A nanobody against a PqqD family protein

The surface this nanobody covers, on a PqqD family protein from an Ignavibacteria bacterium, combines a helical stretch at the N-terminus, a short strand and the face of a helix near the C-terminus. Much of it is hydrophobic, with polar and charged side chains alongside. Nothing here comes from a binding measurement; all structures and outcomes are computed.

Target sequence: MIKSIFKKLSKQKTRIQNQVNLYDLIPQRNFEYEINKENLVNILVPKFSNKFLVQNLLPRLKAPYIKIKLDEIGSAVWLEIDGQKNVGEIARQLEERFGERIQPIEERLAKFFAQLNSNKFITFKKKE

Starting binder: QVQLQESGGGLVQAGGSLRLSCAASGNTSSIIAMGWYRQAPGKEREFVAGITLTGSTGYADSVKGRFTISRDNAKNTVYLQMNSLKPEDTAVYYCAVIAVVRGPNVYLRLYWGQGTQVTVSS

Predicted complex (target, then binder):
């Protein structure tokens, strides 16, 4: 939810108050995914939010997931998310692969990661 | 930089409604989210509601079902519709935006408005 990033920023005590270094954040995937026939990522979102229903009903369904299709660049970003690399490391790898096609990368990644986090497709952990 | 202009505060009886507005100007293309905080006397500033560019919303538990946040993307303006107001909603309400800031690194930064007083009488 968007609530958590607002709360994180409002509590930061730095010389320039109320900011966080985007590139230091470490994203972690919250859902499984598949590679579709177009060689793009589909994020697999369970049709039920209740953990009991997910564990006990979902395996018995023929089509248990809502599939969220990512485009080429979004798929590449998603695939770099491993719970270990920070956003800066991911950005460097994407710039190497896509060059000018991903510019301005800072704003694009910020917007994309905010969208993923807002939908709970990822969480951020603090860099150690 | 981003500049914020709030409006819509005032005095209202309990059970009443108010609509707050906040217009953003300046480097608005860097904005990724907009929202509202409030600060009651003797309390810390607290999150009320937020909205992303794509329309995803989040609310504090204390205002869910009574307050609605919305956005006019063309005007870079965020609104807070406050219904069923209670005396405990009395506070200074602050517009807030999250923007991307470039420097030696890349940051997400929270900008604040000046605040608008909302007073709910019993």

Numbering runs sequentially along each chain, without an antibody scheme. Substituted residues always belong to the binder, and the residues they touch belong to the target. Each design is built on and compared with the reference, the best design so far, which at first is the starting binder.

The first design changes arginine 102 to tyrosine and valine 106 to tryptophan, both in CDR3. Arg102 forms a salt bridge with target Glu106, while Val106 packs against target Leu22, Tyr23 and Glu106 and makes a backbone hydrogen bond with Leu22. Should the binder carry both substitutions, its affinity is predicted to fall. No reliable pose emerges. Losing the charge or crowding the valine's site could each be responsible.

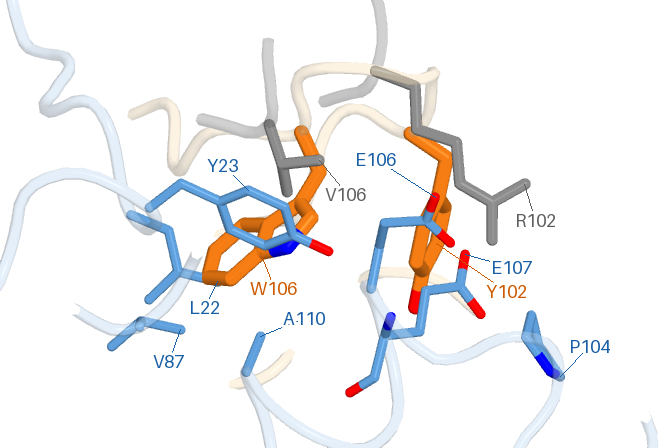
Arginine 102 to tyrosine and valine 106 to tryptophan, laid onto the reference pose near target Leu22, Tyr23 and Glu106, with old side chains gray, new ones orange and target residues blue. Each close-up shows one of several predicted models, with close polar atoms joined by dashes; only those that persist from model to model count as bonds in the text.

Next come glycine 50 to tryptophan and valine 106 to isoleucine. Gly50, in CDR2, only grazes target Ile2 and Phe6, and Val106 rests on Leu22, Tyr23 and Glu106. The binder's predicted grip is loosened, and its placement becomes uncertain. Tryptophan may be too large for a glycine's place, but the pair cannot show this.

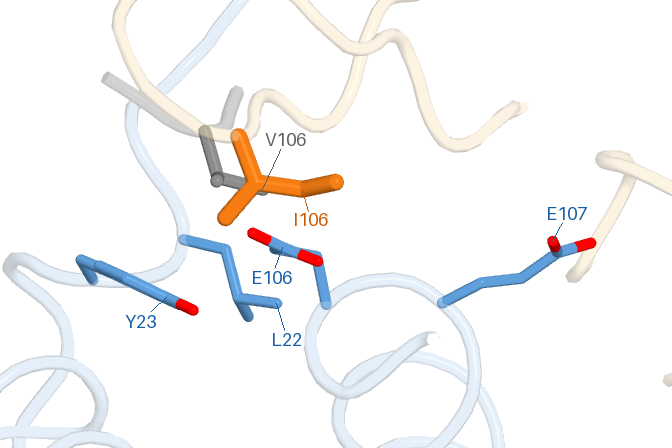
Valine 106 to isoleucine beside target Leu22, Tyr23, Glu106 and Glu107.

Valine 106 to isoleucine is then tried alone, adding one carbon against the same target residues. By the model's reckoning, this variant is a weaker binder than the reference. It too lacks a dependable pose, so contacts cannot explain the cost of so modest a change. The previous loss therefore need not come from the tryptophan.

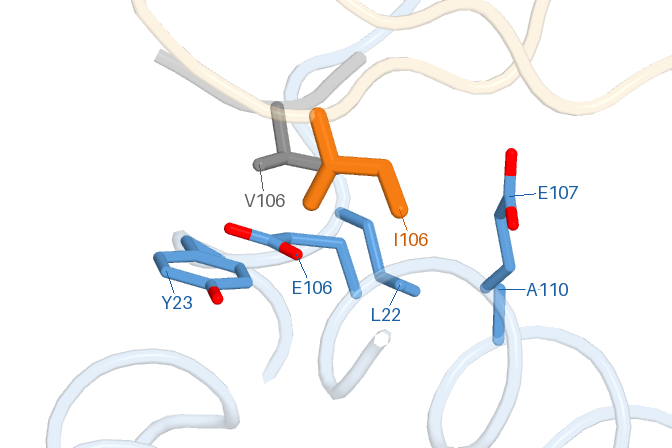
Valine 106 to isoleucine with target Leu22, Tyr23, Glu106 and Ala110.

Another design combines leucine 53 to tyrosine in CDR2 with valine 100 to glycine in CDR3. Leu53 leans on target Lys111, and Val100 on target Glu107. With these substitutions, affinity is expected to drop. The complex is poorly defined. Glycine removes a packing side chain and may slacken the loop, though the bulkier tyrosine could also contribute.

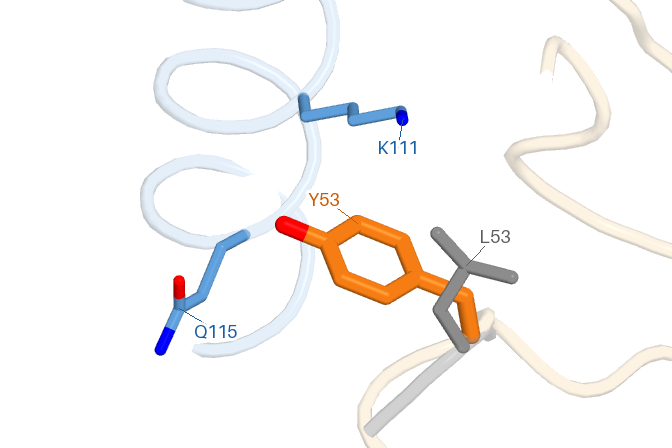
Leucine 53 to tyrosine, laid onto the reference pose near target Lys111 and Gln115.

The following design changes leucine 108 to tyrosine. This CDR3 leucine packs against target Leu9, Val20 and Leu22, and its backbone hydrogen-bonds with that of Val20. The modelled grip is tightened, and this design becomes the reference.

Tyr108 keeps those contacts, reaches target Ile5, Ala110 and Ala114, and hydrogen-bonds to the backbone of both alanines. It probably suits the site because its ring fills hydrophobic space while its hydroxyl finds polar partners on the helix. Elsewhere, binder Val100 moves from Glu107 to Ala110, and binder Ala33 and Phe47 lose touch with Ile2 and Lys7, respectively.

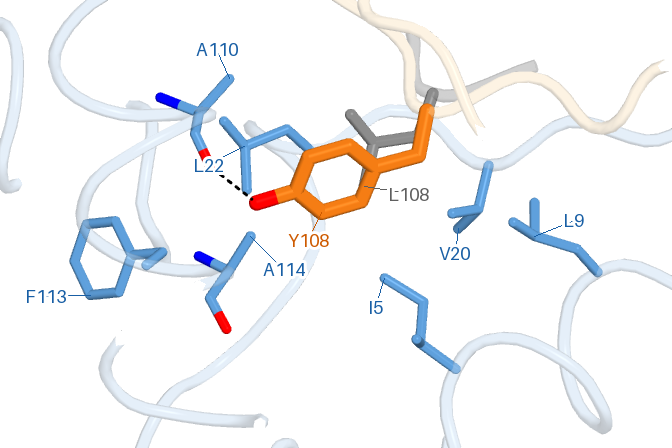
Leucine 108 to tyrosine among target Ile5, Leu9, Val20, Leu22, Ala110 and Ala114.

Glycine 35 to tyrosine, in CDR1, is paired with glycine 50 to alanine. Both glycines lightly brush target Phe6, and Gly50 also brushes Ile2. The model rates this variant a far weaker binder than the reference and cannot place it with confidence. Added bulk may crowd the target's N-terminal helix or disturb the nanobody's own packing, and neither substitution can be singled out.

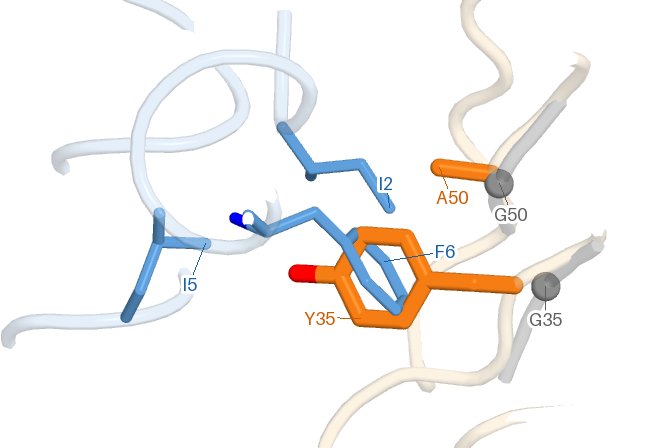
Glycine 35 to tyrosine and glycine 50 to alanine, laid onto the reference pose by target Ile2, Ile5 and Phe6.

Back in CDR3, a design changes asparagine 105 to histidine and tyrosine 107 to phenylalanine. Asn105 touches and hydrogen-bonds to target Asn21, while Tyr107 lies along Gln19, Val20 and Asn21. Should the binder carry these, its predicted affinity holds about steady, and the reference stays. Phe107 keeps the same packing, suggesting that the hydroxyl is dispensable. His105 scarcely reaches Asn21, and binder Val106 loses Tyr23, at little apparent net cost.

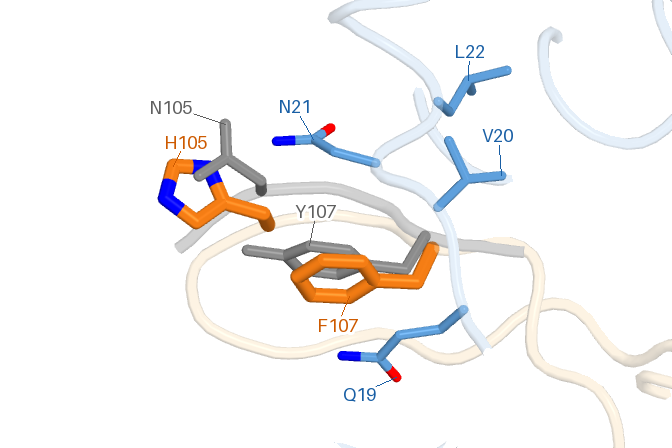
Tyrosine 107 to phenylalanine and asparagine 105 to histidine along target Gln19, Val20 and Asn21.

The binder is next altered by threonine 52 to tyrosine and arginine 109 to serine. Thr52, in CDR2, contacts target Ile2, and Arg109, in CDR3, both packs against and hydrogen-bonds to target Gln19. The computed grip is much as it was, so neither is kept. Tyr52 trades Ile2 for Phe6 and Ser118, and binder Ala96 loses Phe6. Ser109 preserves both interactions with Gln19, so a positive charge seems unnecessary there.

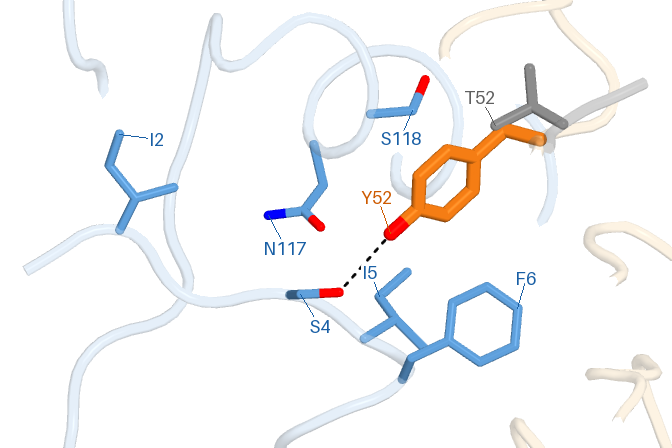
Threonine 52 to tyrosine near target Ile2, Phe6 and Ser118.

Arginine 109 to glycine then removes the side chain that meets target Gln19. This variant is predicted to bind far more weakly than the reference, with no trustworthy pose. Since serine is tolerated in the previous design, the likely cause is the loss of any side chain for Gln19, or glycine's flexibility in a segment that pairs with the target's strand.

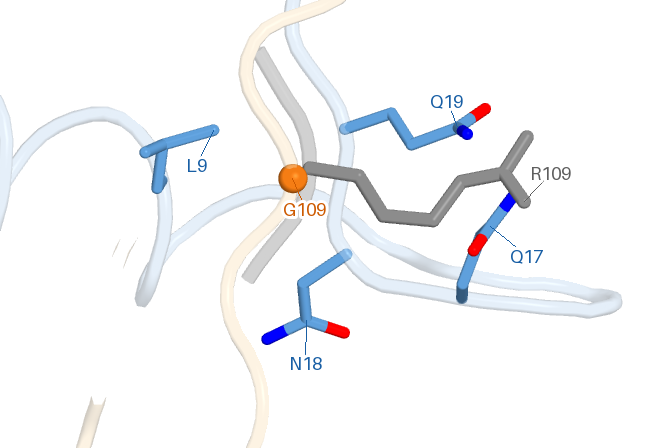
Arginine 109 to glycine near target Gln17, Asn18 and Gln19.

Valine 106 to phenylalanine puts a ring where the valine meets target Leu22, Tyr23 and Glu106. With it, the expected affinity falls sharply, and the model settles on no clear arrangement. As may be true of tryptophan, the ring probably takes too much room to preserve the backbone bond with Leu22.

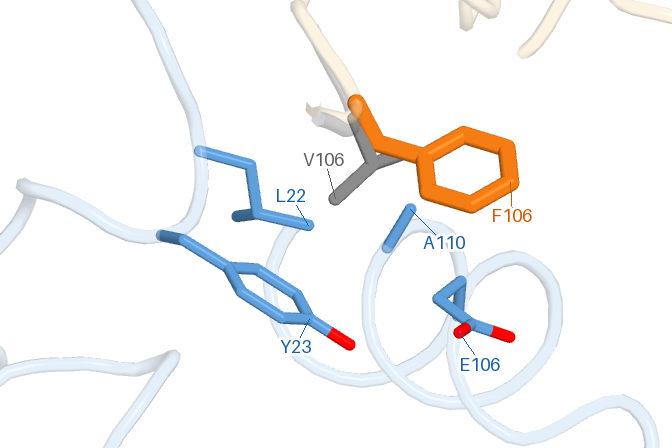
Valine 106 to phenylalanine against target Leu22, Tyr23, Glu106 and Ala110.

The next design joins glycine 50 to aspartate with valine 106 to isoleucine. Gly50 hardly touches target Ile2 and Phe6, and Val106 occupies its site by Leu22, Tyr23 and Glu106. The predicted grip is greatly tightened, and both substitutions pass into the new reference.

The pose shifts. Asp50 packs against target Ile2 and hydrogen-bonds to the backbone of Met1 and Ile2, plausibly because a carboxylate suits the free NH groups at the start of a helix. Ile106 keeps the valine's contacts and adds Glu107 and Ala110. Binder Ala33 and Thr52 gain Met1, and Thr52 also reaches Ser118, while Ala33 loses Phe6 and framework Tyr37 gives up its bond to Phe6 and its packing on Ser10. Isoleucine alone did worse in the starting binder, but that lacked Tyr108, so the gain cannot be assigned to aspartate alone.

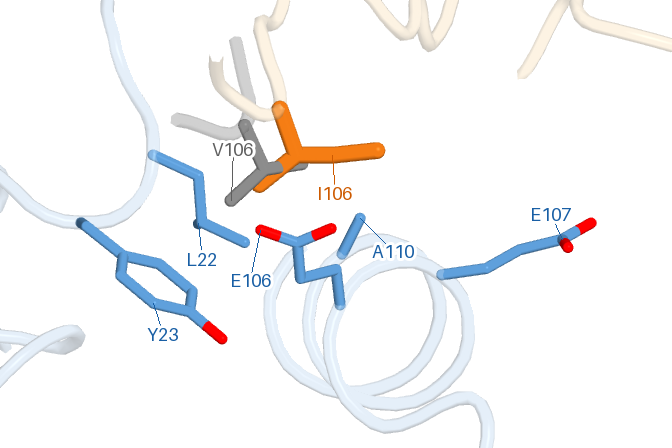
Valine 106 to isoleucine among target Leu22, Tyr23, Glu106, Glu107 and Ala110.

Isoleucine 98 to phenylalanine alters a CDR3 residue that now packs against target Met1, Ile2 and Phe6. By the model's reckoning, the variant is a weaker binder than the reference. Phe98 retains Ile2 and Phe6 but loses Met1, while binder Asp50 stops packing on Ile2 and Thr52 leaves Ser118. The rigid ring seems to unsettle the fit around the target's N-terminus.

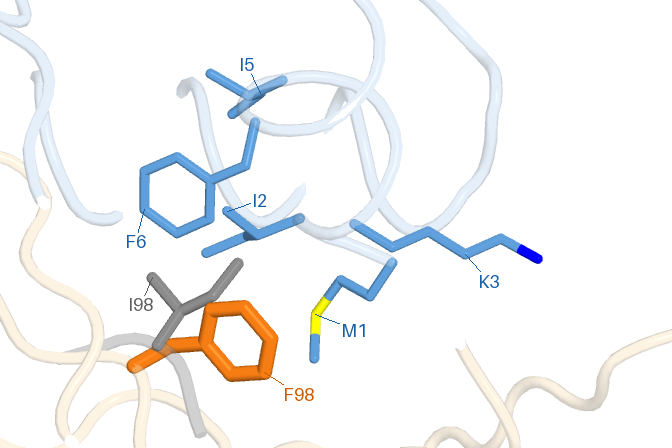
Isoleucine 98 to phenylalanine beside target Met1, Ile2 and Phe6.

Tyrosine 108 to methionine replaces a ring that touches target Ile5, Val20, Leu22, Leu25 and Phe124 and whose hydroxyl bonds to the backbone of Ala110 and Ala114. Should the binder carry it, predicted affinity falls steeply, and no convincing pose remains. Methionine is hydrophobic but offers neither ring nor hydroxyl, which suggests that hydrophobicity alone serves this site less well.

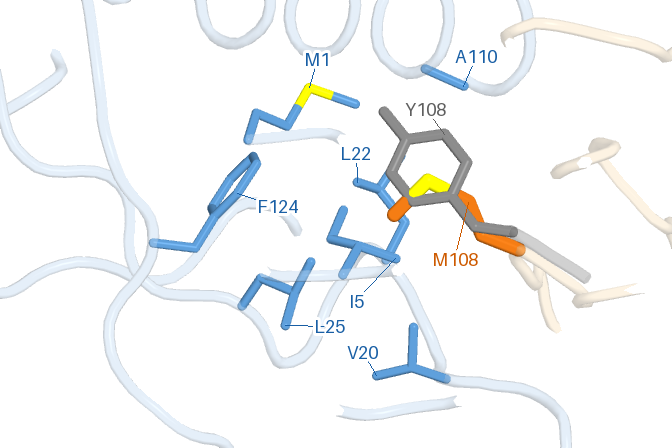
Tyrosine 108 to methionine among target Ile5, Val20, Leu22, Leu25, Ala110 and Phe124.

Isoleucine 106 to histidine changes the side chain resting on target Leu22, Tyr23, Glu106, Glu107 and Ala110. The modelled grip is greatly loosened, and the binding geometry is left in doubt. Despite the nearby glutamates, a polar ring appears to fit no better than the other aromatic rings tried here.

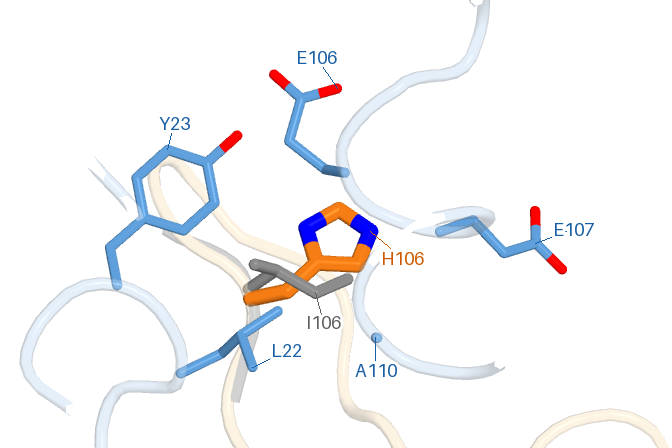
Isoleucine 106 to histidine near target Leu22, Tyr23, Glu106 and Glu107.

Aspartate 50 to isoleucine comes together with asparagine 105 to phenylalanine. Asp50 bonds to the backbone of target Met1 and Ile2, and Asn105 touches Asn21. The model makes this a far weaker binder than the reference, without a credible pose. Isoleucine cannot make the aspartate's hydrogen bonds, a likely cause, although the phenylalanine may share the blame.

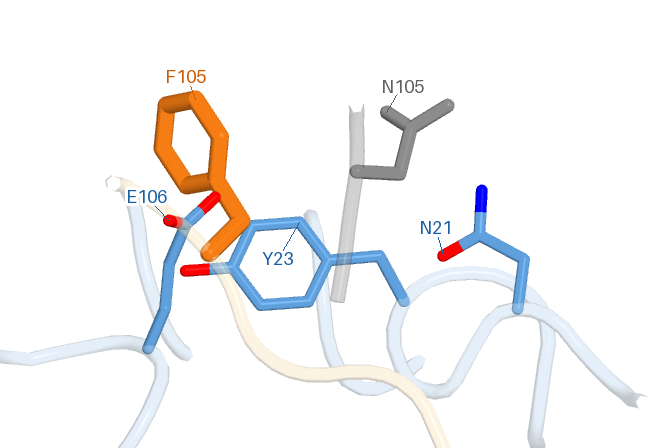
Asparagine 105 to phenylalanine, laid onto the reference pose near target Asn21, Tyr23 and Glu106.

A further design changes leucine 53 to threonine and arginine 102 to lysine. Leu53 now has no consistent contact with the target, while Arg102 forms its salt bridge with target Glu106. With both substitutions, affinity is predicted to rise, and this design becomes the reference. Lys102 keeps the salt bridge, and Thr53 has no regular partner either, so the contacts do not explain the gain or say which change brings it.

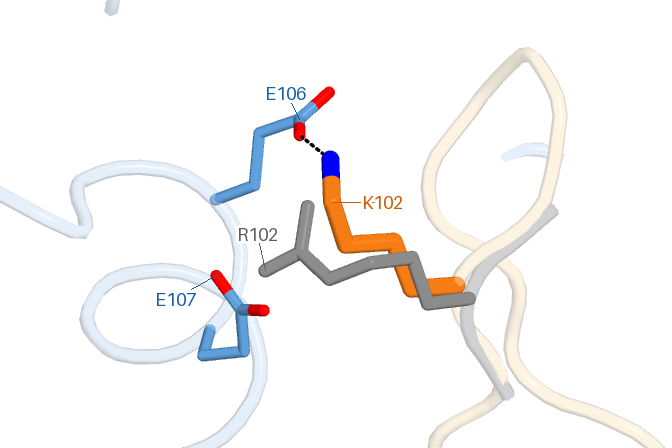
Arginine 102 to lysine beside target Glu106 and Glu107.

The binder is then altered by tyrosine 107 to phenylalanine and tyrosine 108 to leucine. Tyr107 lies along target Gln19, Val20 and Asn21, and Tyr108 spans from Val20 and Leu22 to Ala110 and Ala114. The expected grip is loosened severely, and no firm pose is found. Phe107 is tolerated in an earlier pairing, so the return to leucine, which gives up the ring and hydroxyl, is the likelier cause.

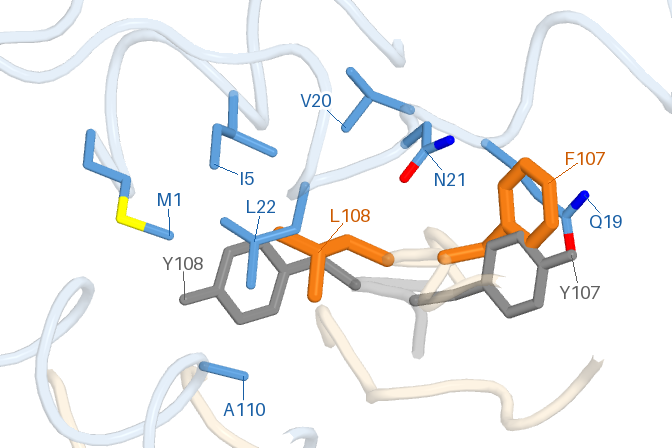
Tyrosine 108 to leucine and tyrosine 107 to phenylalanine near target Gln19, Val20, Asn21, Leu22 and Ala110.

The best design overall carries glycine 50 to aspartate, leucine 53 to threonine, arginine 102 to lysine, valine 106 to isoleucine and leucine 108 to tyrosine. It is predicted to bind far better than the starting binder, through a confidently modelled interface.

Final binder: QVQLQESGGGLVQAGGSLRLSCAASGNTSSIIAMGWYRQAPGKEREFVADITTTGSTGYADSVKGRFTISRDNAKNTVYLQMNSLKPEDTAVYYCAVIAVVKGPNIYYRLYWGQGTQVTVSS

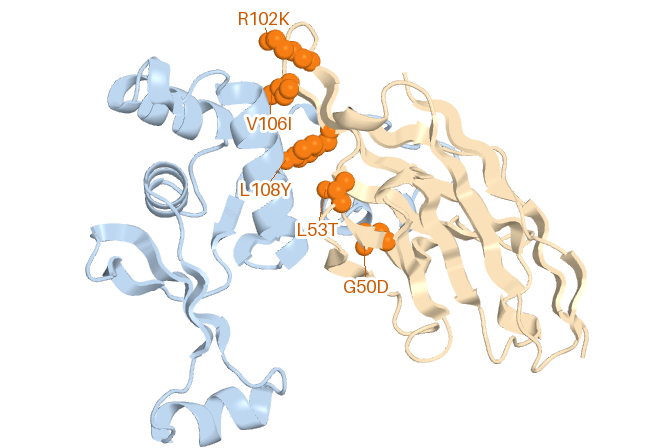
The whole final complex, with the target pale blue, the binder pale orange and the side chains that differ from the start as orange spheres.

The predictions favor a CDR3 that runs along the target's strand, with binder positions 106, 108 and 110 making backbone bonds to target Leu22, Val20 and Asn18. Tyrosine at 108 has the clearest support, combining hydrophobic packing with hydrogen bonds to the helix. Position 106 favors a branched aliphatic side chain, with isoleucine preferred only in company with Asp50 and Tyr108. Position 107 accepts either tyrosine or phenylalanine, and 109 seems to need a polar side chain for target Gln19.

At the target's N-terminus, the predictions favor aspartate at binder position 50 for the exposed backbone and isoleucine at 98 for Met1, Ile2 and Phe6. A positive charge at 102 pairs with target Glu106, though its value is never isolated. They disfavor rings at 98 and 106, glycine at 109, and methionine or leucine at 108. On the weaker evidence of paired substitutions, they also advise against bulk at 35, hydrophobic side chains at 50, and tyrosine at 53 combined with glycine at 100.